Mutations in a nanobody directed at a TIGR00725 family protein

The target was a TIGR00725 family protein from Betaproteobacteria.

Target sequence: MPVGVIGPRVATEEQTRVAETIAHALARAGIAIVGGGKGGVMEAAARGAHRAGGVAIGLLPEDDAQRANRYLSVALPTGLGITRNSLIARSSLCLVAVGGGLGTLSEIALGLQWGKPVFAACDAPLVAGVETFASADVLLVRAARWLTMLA

Starting nanobody, numbered sequentially rather than by an antibody scheme: QVQLVESGGGSVQAGGSLRLSCAASGTFSSFLVVGWFRQAPGKEREGVAALIIFIDFPYYADSVKGRFTVSLDNAKNTVYLQMNSLKPEDTALYYCAATSRSVVSIFRPGDYDYWGQGTQVTVSA

Modelled complex:
């Protein structure tokens, strides 16, 4: 199962850098990345996975892939609009949230409801059960520890 | 108790290369992170490179990025620090460190439970 990297469609430079770093590290280890396939954090995560030679999956809200970012390996139009956020959370092994607003919050809430870990950075929405980190490296160490417990 | 032993230090001229090795009495796959730290005389111990073991992901201090490479050879149970394009400011005692716990910072010495005795690297102008 992929790791979901979630965050805003319009990202700050820090959010972009952190999302790209995290997705790159995971994809380099052979872990596929899933996200919304659009701009901002979604694009940065796809770019990170692409640069690692890994897999980036985009679940797009539209009926076609015309607005997909250029770094996706797989672009899947869902036609579900906003509600495609539930598919991102459902299909993810765990979630990495980098910044974000209400769309990111919806994915966080569903992830927690379904018993999936949520690791957050860069002022992602605060919800009980989310683990928040100051930097990409610390988040990656924590996520790696959790992933070893699955093996 | 896990023991870490560094080797491969020595003297070289600026622009040269050295490869440090860190051997462990237990397997490195049981750790979360292995780090390389260094301490020059009169300075605080600083992080140089680290490897997140499970995902084989390296992290580098800005001062060494592009010049140093950290890696793990699972078959030899040995972590390496390849140091290229060495500069006089790289002169220091180099330590291998490891932890099985999450960290507050990947280059924070206090987050590492196991330490080697260090190996000296001296880079002459």
């Amino acid at each position: 199962m992929p790791v979901g990297v979630i965050g805003p469609r319009v990202a700050t430079e820090e959010q972009t850098r952190v999302a790209e770093t995290i997705a790159h590290a995971l994809a380099r280890a052979g872990i596929a990345i899933v996200g919304g396939g659009k701009g901002g954090v979604m694009e940065a995560a796809a770019r990170g996975a692409h640069r690692a030679g890994g897999v980036a999956i985009g679940l797009l809200p539209e009926d076609d892939a015309q607005r997909a970012n250029r770094y996706l390996s797989v672009a899947l139009p869902t036609g579900l609009g906003i509600t495609r956020n539930s598919l991102i959370a459902r299909s993810s092994l765990c979630l990495v949230a980098v910044g974000g607003g209400l769309g990111t919050l919806s994915e966080i809430a569903l992830g927690l409801q379904w018993g999936k870990p949520v690791f957050a950075a860069c002022d992602a929405p605060l919800v009980a059960g989310v683990e928040t980190f100051a930097s990409a490296d610390v988040l990656l160490v924590r996520a790696a520890r959790w992933l070893t417990m699955l093996a | 108790q896990v023991q870490l032993v560094e080797s491969g230090g020595g003297s070289v001229q600026a622009g040269g290369s050295l490869r440090l090795s860190c051997a462990a009495s237990g397997t490195f796959s049981s750790f979360l992170v292995v780090g390389w730290f260094r301490q020059a005389p009169g300075k605080e111990r600083e992080g140089v490179a680290a490897l997140i073991i499970f995902i084989d992901f390296p992290y580098y201090a800005d001062s060494v990025k592009g010049r140093f490479t950290v890696s793990l050879d699972n078959a030899k149970n040995t972590v390496y620090l390849q140091m290229n394009s060495l500069k006089p400011e790289d002169t220091a005692l180099y330590y291998c460190a490891a932890t099985s716990r999450s960290v507050v910072s990947i280059f924070r010495p206090g987050d590492y439970d196991y330490w080697g005795q260090g190996t000296q690297v001296t880079v002459s102008a």

All structures and binding effects described here were computed, not measured.

The first mutant, containing F57Y and V103G, was predicted to bind about as tightly as the starting design, which remained the incumbent. In CDR2, the new hydroxyl group at position 57 came with a hydrogen bond to target H24, but the ring lost target L140. In CDR3, glycine gave up the packing of valine against target V141, which binder V104 took over. Gains and losses may have cancelled.

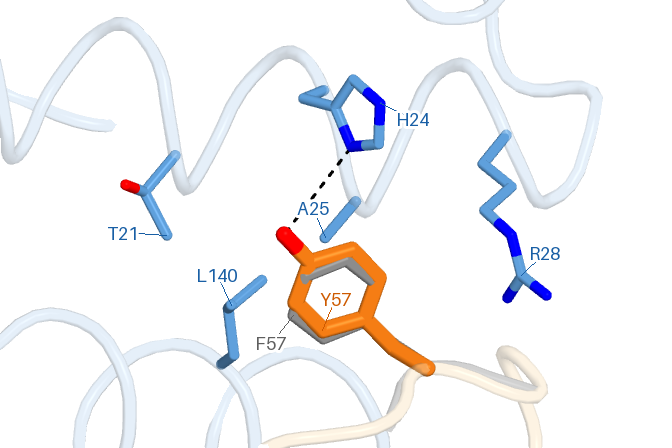
F57Y beside target H24, A25, R28 and L140, with the old side chain gray, the new one orange and target residues blue. Here and below, any dashes link polar atoms that lie close in one sampled model; the discussion ignores those that don't recur across predictions.

With V33I and V104W, predicted binding worsened. Binder V33 in CDR1 had rested on target V141, while V104 in CDR3 had only grazed target V138. Both replacements added bulk, but the mutant could not be placed reliably on the target, so the contacts did not reveal which was at fault.

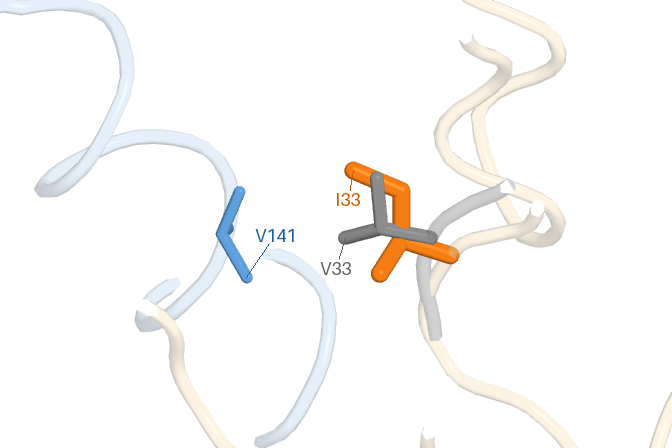
V33I beside target V141.

For the F54P mutant, computed binding was much stronger than that of the incumbent, which it replaced. The CDR2 phenylalanine had lain against target L147 and T148. Proline kept T148 and exchanged L147 for A144, which binder L32 and I55 now reached as well. An alanine leaves room for close approach to a helix, and the compact, rigid proline probably let the loops settle there.

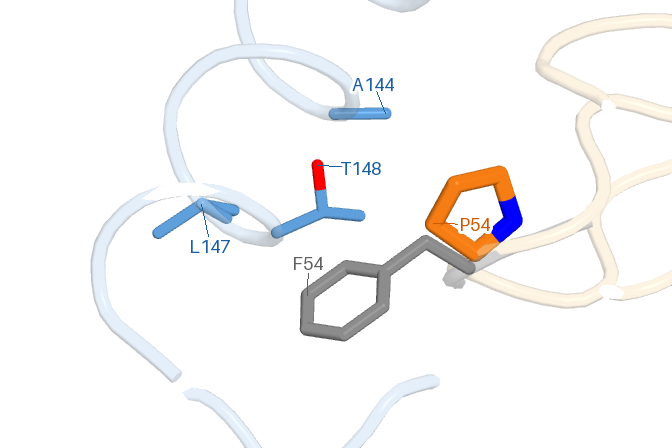
F54P with target A144, L147 and T148.

I52M with S102L left the modelled hold on the target much looser. Binder I52 in CDR2 had covered target L140 and V141, and S102 in CDR3 had lain at the fringe of target R142 and R145. No dependable complex emerged. A longer side chain at 52 may have fitted poorly, or leucine may have been ill suited to the charged surroundings.

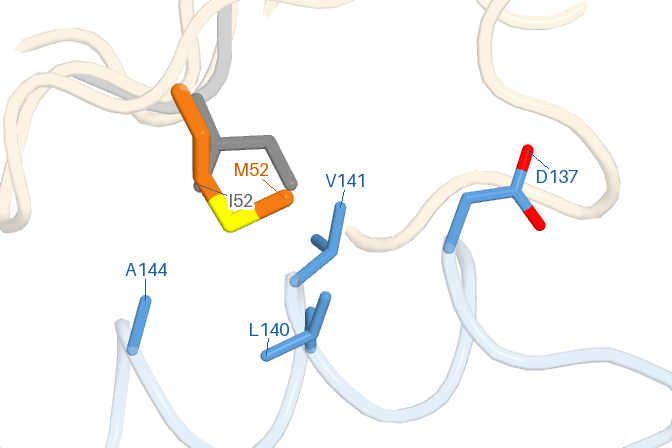
I52M among target D137, L140, V141 and A144.

The V103L and S105G mutant proved inferior to the incumbent in predicted binding. In CDR3, leucine still met target V141, and position 105 remained marginal. Although binder S102 gained a hydrogen bond to target R145, binder L32, I55 and F57 lost target A144, L140 and H24, respectively. The cost seemed to arise in the neighboring loops.

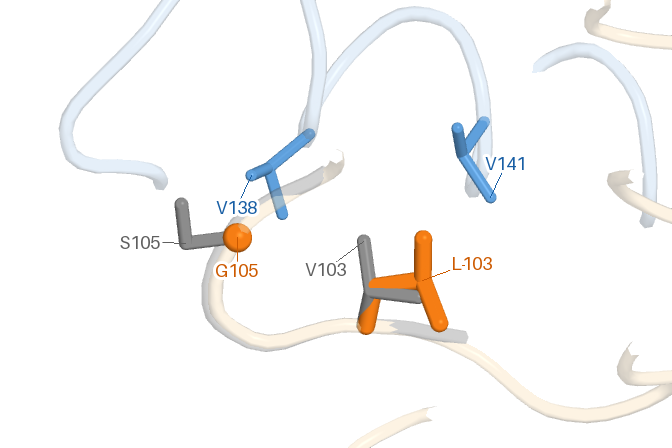
V103L and S105G near target V138 and V141.

The sequence containing D56W and Y59M, both in CDR2, was predicted to bind more loosely. The hydrogen bond from position 56 to target R28 survived, since it used the binder's backbone, but the negative charge near that arginine was gone. Methionine still touched target D137, yet lacked the tyrosine's contact with L140 and its hydrogen bond to the D137 backbone. Either change could have mattered.

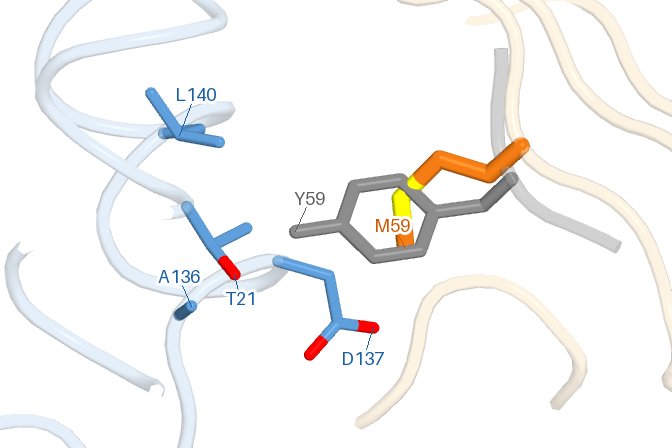
Y59M with target T21, A136, D137 and L140.

Computed binding worsened greatly with I52M and P58Q, and no trustworthy pose was found. Binder P58 had made little contact with target R28, though it may have shaped CDR2. This second setback with I52M cast suspicion on the loss of isoleucine over target L140 and V141, without isolating it.

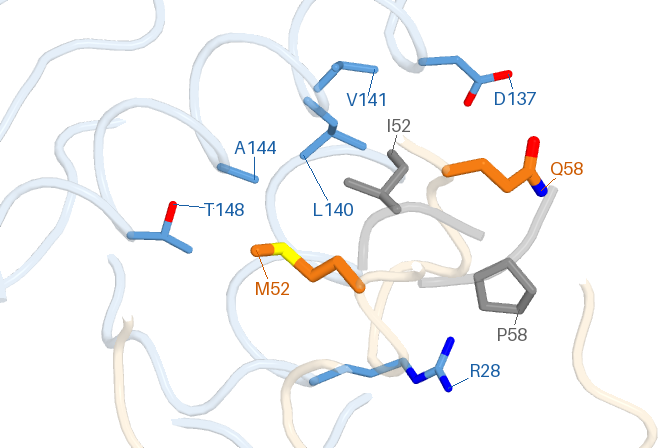
I52M and P58Q with target R28, D137, L140 and V141.

For D56N with I106V, predicted binding was weaker than the incumbent's. Asparagine kept the backbone hydrogen bond to target R28. In CDR3, valine stayed against target D137 and even added a backbone hydrogen bond to it. Removing the charge near R28 was a plausible cause, as was the contact lost between binder L32 and target A144.

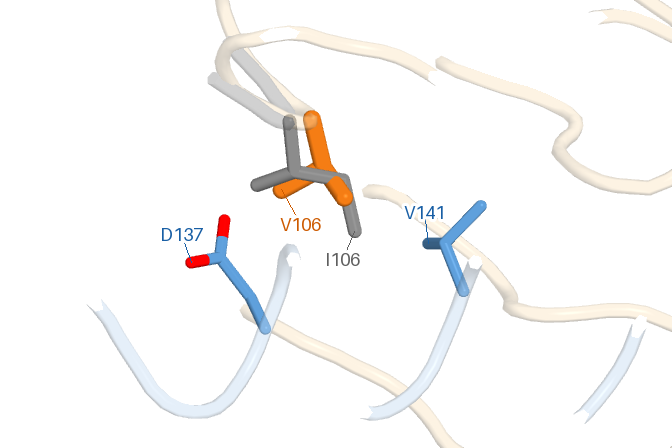
I106V beside target D137 and V141.

P58K with V103I left the predicted hold far looser, with no credible pose. Lysine put a positive charge near target R28 and removed the proline's restraint on CDR2, while isoleucine enlarged the side chain that had met target V141. Their effects could not be separated.

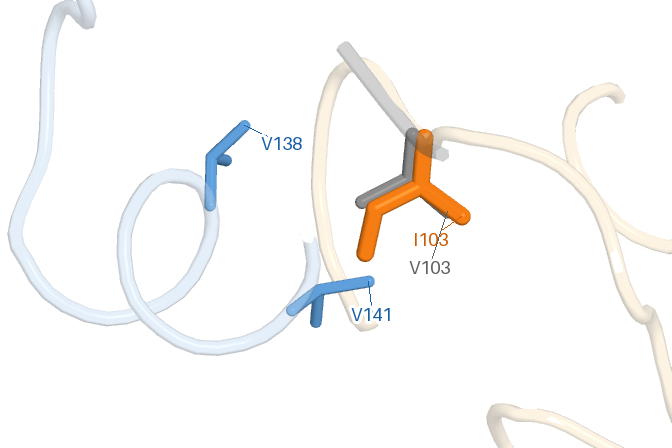
V103I beside target V138 and V141.

The L32I and Y59F mutant was superior in computed binding and became the incumbent. In CDR1, isoleucine retained target R145 but released V141 and A144. Phenylalanine gave up the hydrogen bond to the target D137 backbone, kept its packing on D137 and L140, and reached T21. The plain ring may have seated better, although the contacts, several of them lost, did not clearly explain the gain.

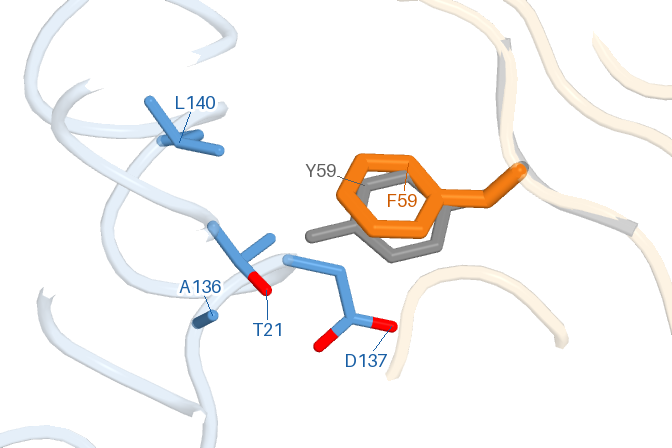
Y59F with target T21, A136, D137 and L140.

The sequence containing V104L was predicted to bind with essentially unchanged tightness, and the incumbent stood. Valine and leucine alike only brushed target V138, so this CDR3 position apparently had little use for an extra carbon.

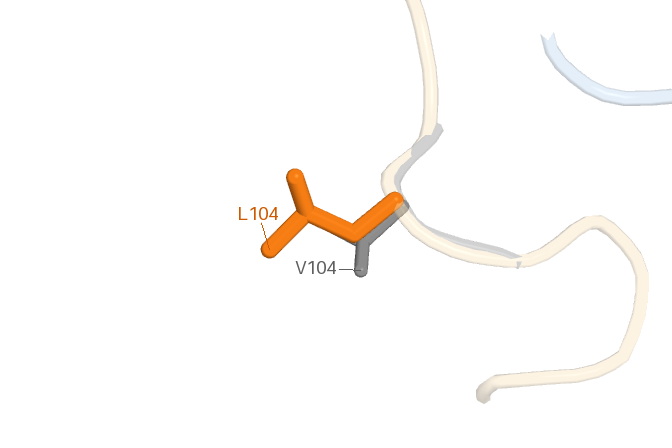
V104L, with no target residue near enough to be drawn.

With S100R and R101G, predicted binding improved, and this mutant became the incumbent. Neither new residue made much contact, and the backbone hydrogen bond from position 100 to target R145 disappeared. However, binder S102 now hydrogen-bonded to R145, V103 reached target V138, and I55 regained target A144. The benefit was probably indirect, perhaps because glycine let CDR3 adjust its shape.

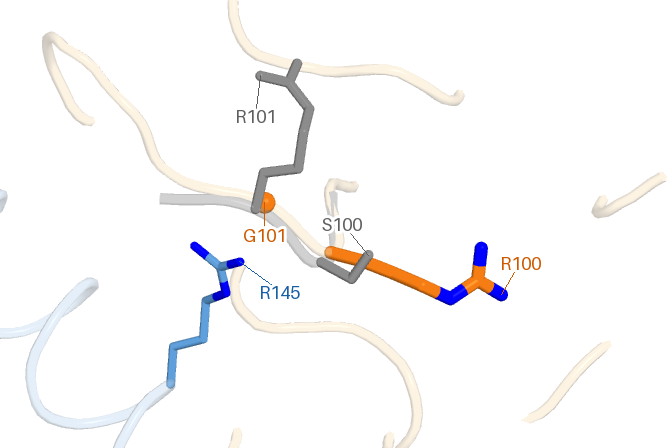
S100R and R101G near target R145.

For I52Y with V103Y, modelled binding was far weaker than the incumbent's, and the pose was unresolved. Binder I52 and V103 had together covered target V138, L140 and V141. Large rings with polar tips probably could not fit where these branched aliphatic side chains had met the helix.

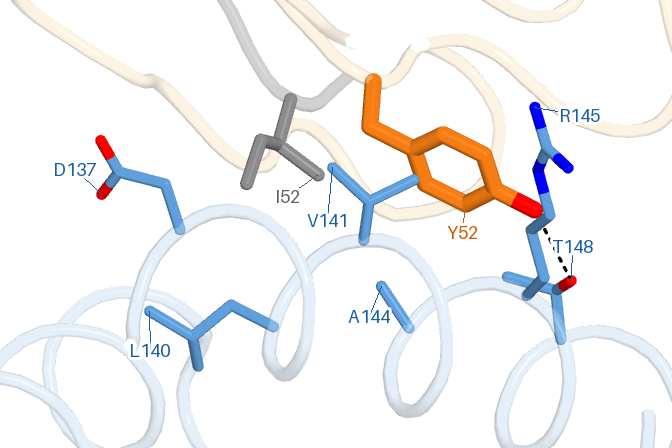
I52Y among target D137, L140, V141, A144 and R145.

I55F with F59R left the predicted hold about as it was, and neither mutation was kept. In CDR2, phenylalanine preserved the contacts of I55 with target A29, L140 and A144 and extended to A25, L26, A143 and L147. Arginine formed a salt bridge with target D137 but abandoned T21 and L140, and binder D56 gained a salt bridge to target R28. The added contacts may merely have offset the loss of the ring at 59.

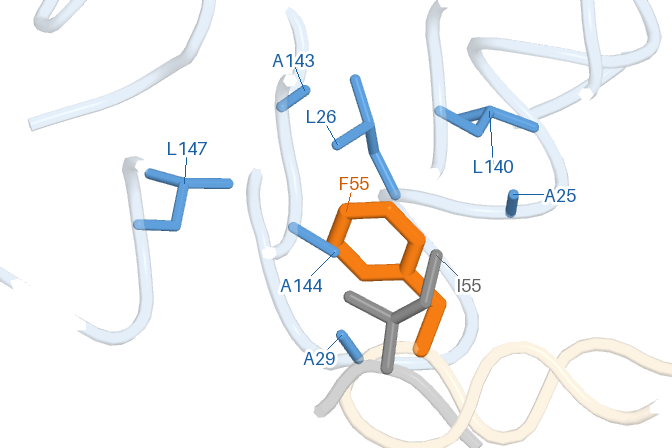
I55F among target A25, L26, A29, L140, A143, A144 and L147.

The D56G and R100G mutant was inferior to the incumbent in predicted binding. Position 100 remained peripheral to target R145, while position 56 lost its backbone hydrogen bond to target R28. Glycine can form such a bond, so added loop flexibility may have been responsible, with the missing charge also a possible cost.

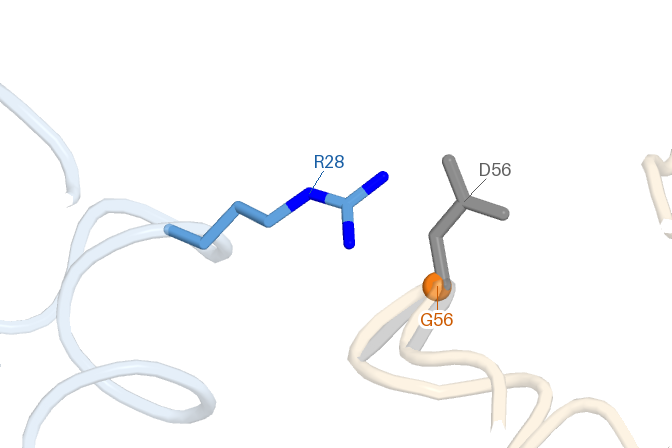
D56G beside target R28.

The sequence containing I55S and I106G was predicted to bind much more loosely and had no reliable pose. Binder I55 had filled the hydrophobic patch formed by target A29, L140 and A144, and I106 had leaned on target D137. Serine and glycine presumably left too little nonpolar surface to bury.

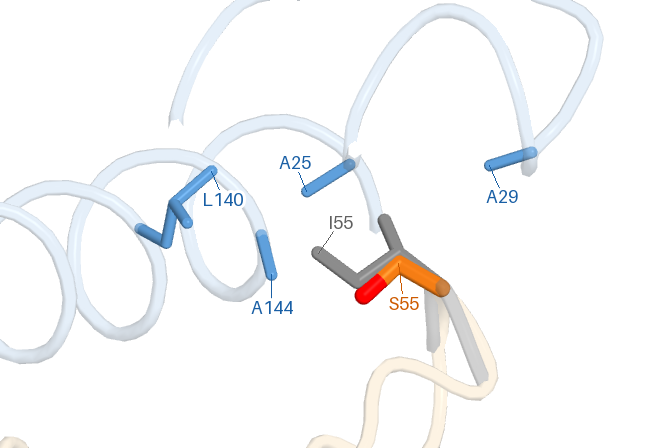
I55S with target A25, A29, L140 and A144, the mutant overlaid on the incumbent's pose.

Computed binding worsened with P58S and S102K. Position 58 lost its slight contact with target R28, and position 102 lost its hydrogen bond to target R145. Lysine cannot accept a hydrogen bond from arginine and would tend to repel it, although the loss of proline may also have contributed.

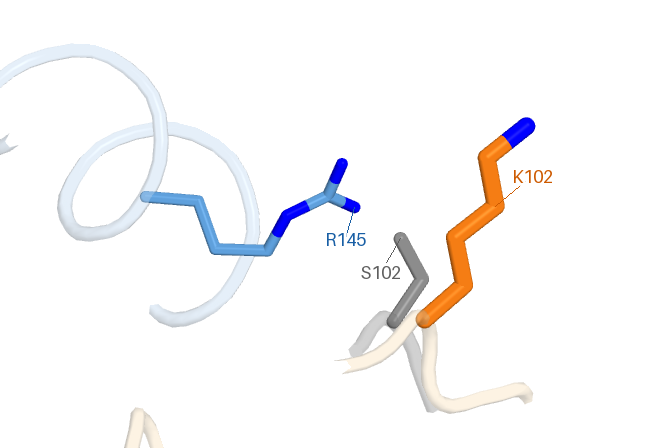
S102K beside target R145.

For I32Q with D56E, predicted binding was far weaker than the incumbent's. Glutamine still lay against target R145, but glutamate lost the backbone hydrogen bond to target R28 despite retaining the charge. Binder P54 also lost target T148, and S102 its bond to R145, suggesting a wider shift. Charge at 56 was not enough in this pairing.

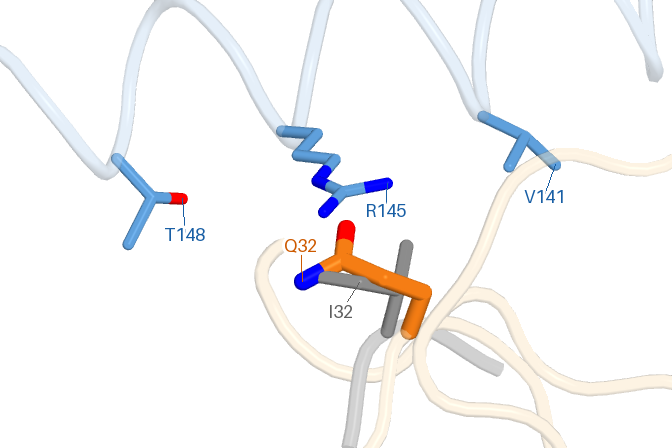
I32Q with target V141, R145 and T148.

The best design overall carried L32I, F54P, Y59F, S100R and R101G. Its modelled interface was confident, and it was predicted to bind far better than the starting nanobody.

Final sequence: QVQLVESGGGSVQAGGSLRLSCAASGTFSSFIVVGWFRQAPGKEREGVAALIIPIDFPFYADSVKGRFTVSLDNAKNTVYLQMNSLKPEDTALYYCAATRGSVVSIFRPGDYDYWGQGTQVTVSA

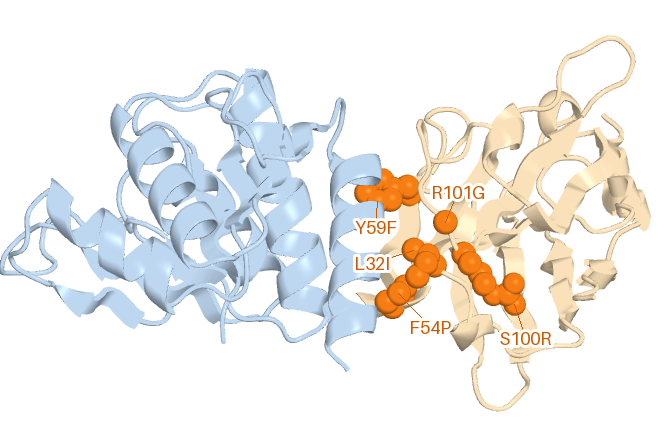
The final complex, with the target pale blue, the binder pale orange and side chains that differ from the start shown as orange spheres.

The predictions favored a close, largely nonpolar fit against two helical stretches of the target, T21 to A29 and D137 to T148. Binder V33, I52 and V103 covered target V141 and its neighbors with modest aliphatic side chains, and I106 rested on D137. Position 55 suited a hydrophobic residue, with room for phenylalanine, and aromatic rings at 57 and 59 lay along target H24 to R28 and against T21, D137 and L140, respectively. Proline at 54, against target A144 and T148, was the only gain traced to a single mutation. Near the target's arginines, the predictions favored aspartate at 56 with its backbone bonded to R28, and serine at 102 and isoleucine at 32 beside R145.

They disfavored mutants that enlarged 33, 52 or 103, stripped down 55 and 106, or replaced D56, P58 or S102, although all of that evidence came from paired mutations. Extra hydrogen bonds or salt bridges did not by themselves ensure better predicted binding.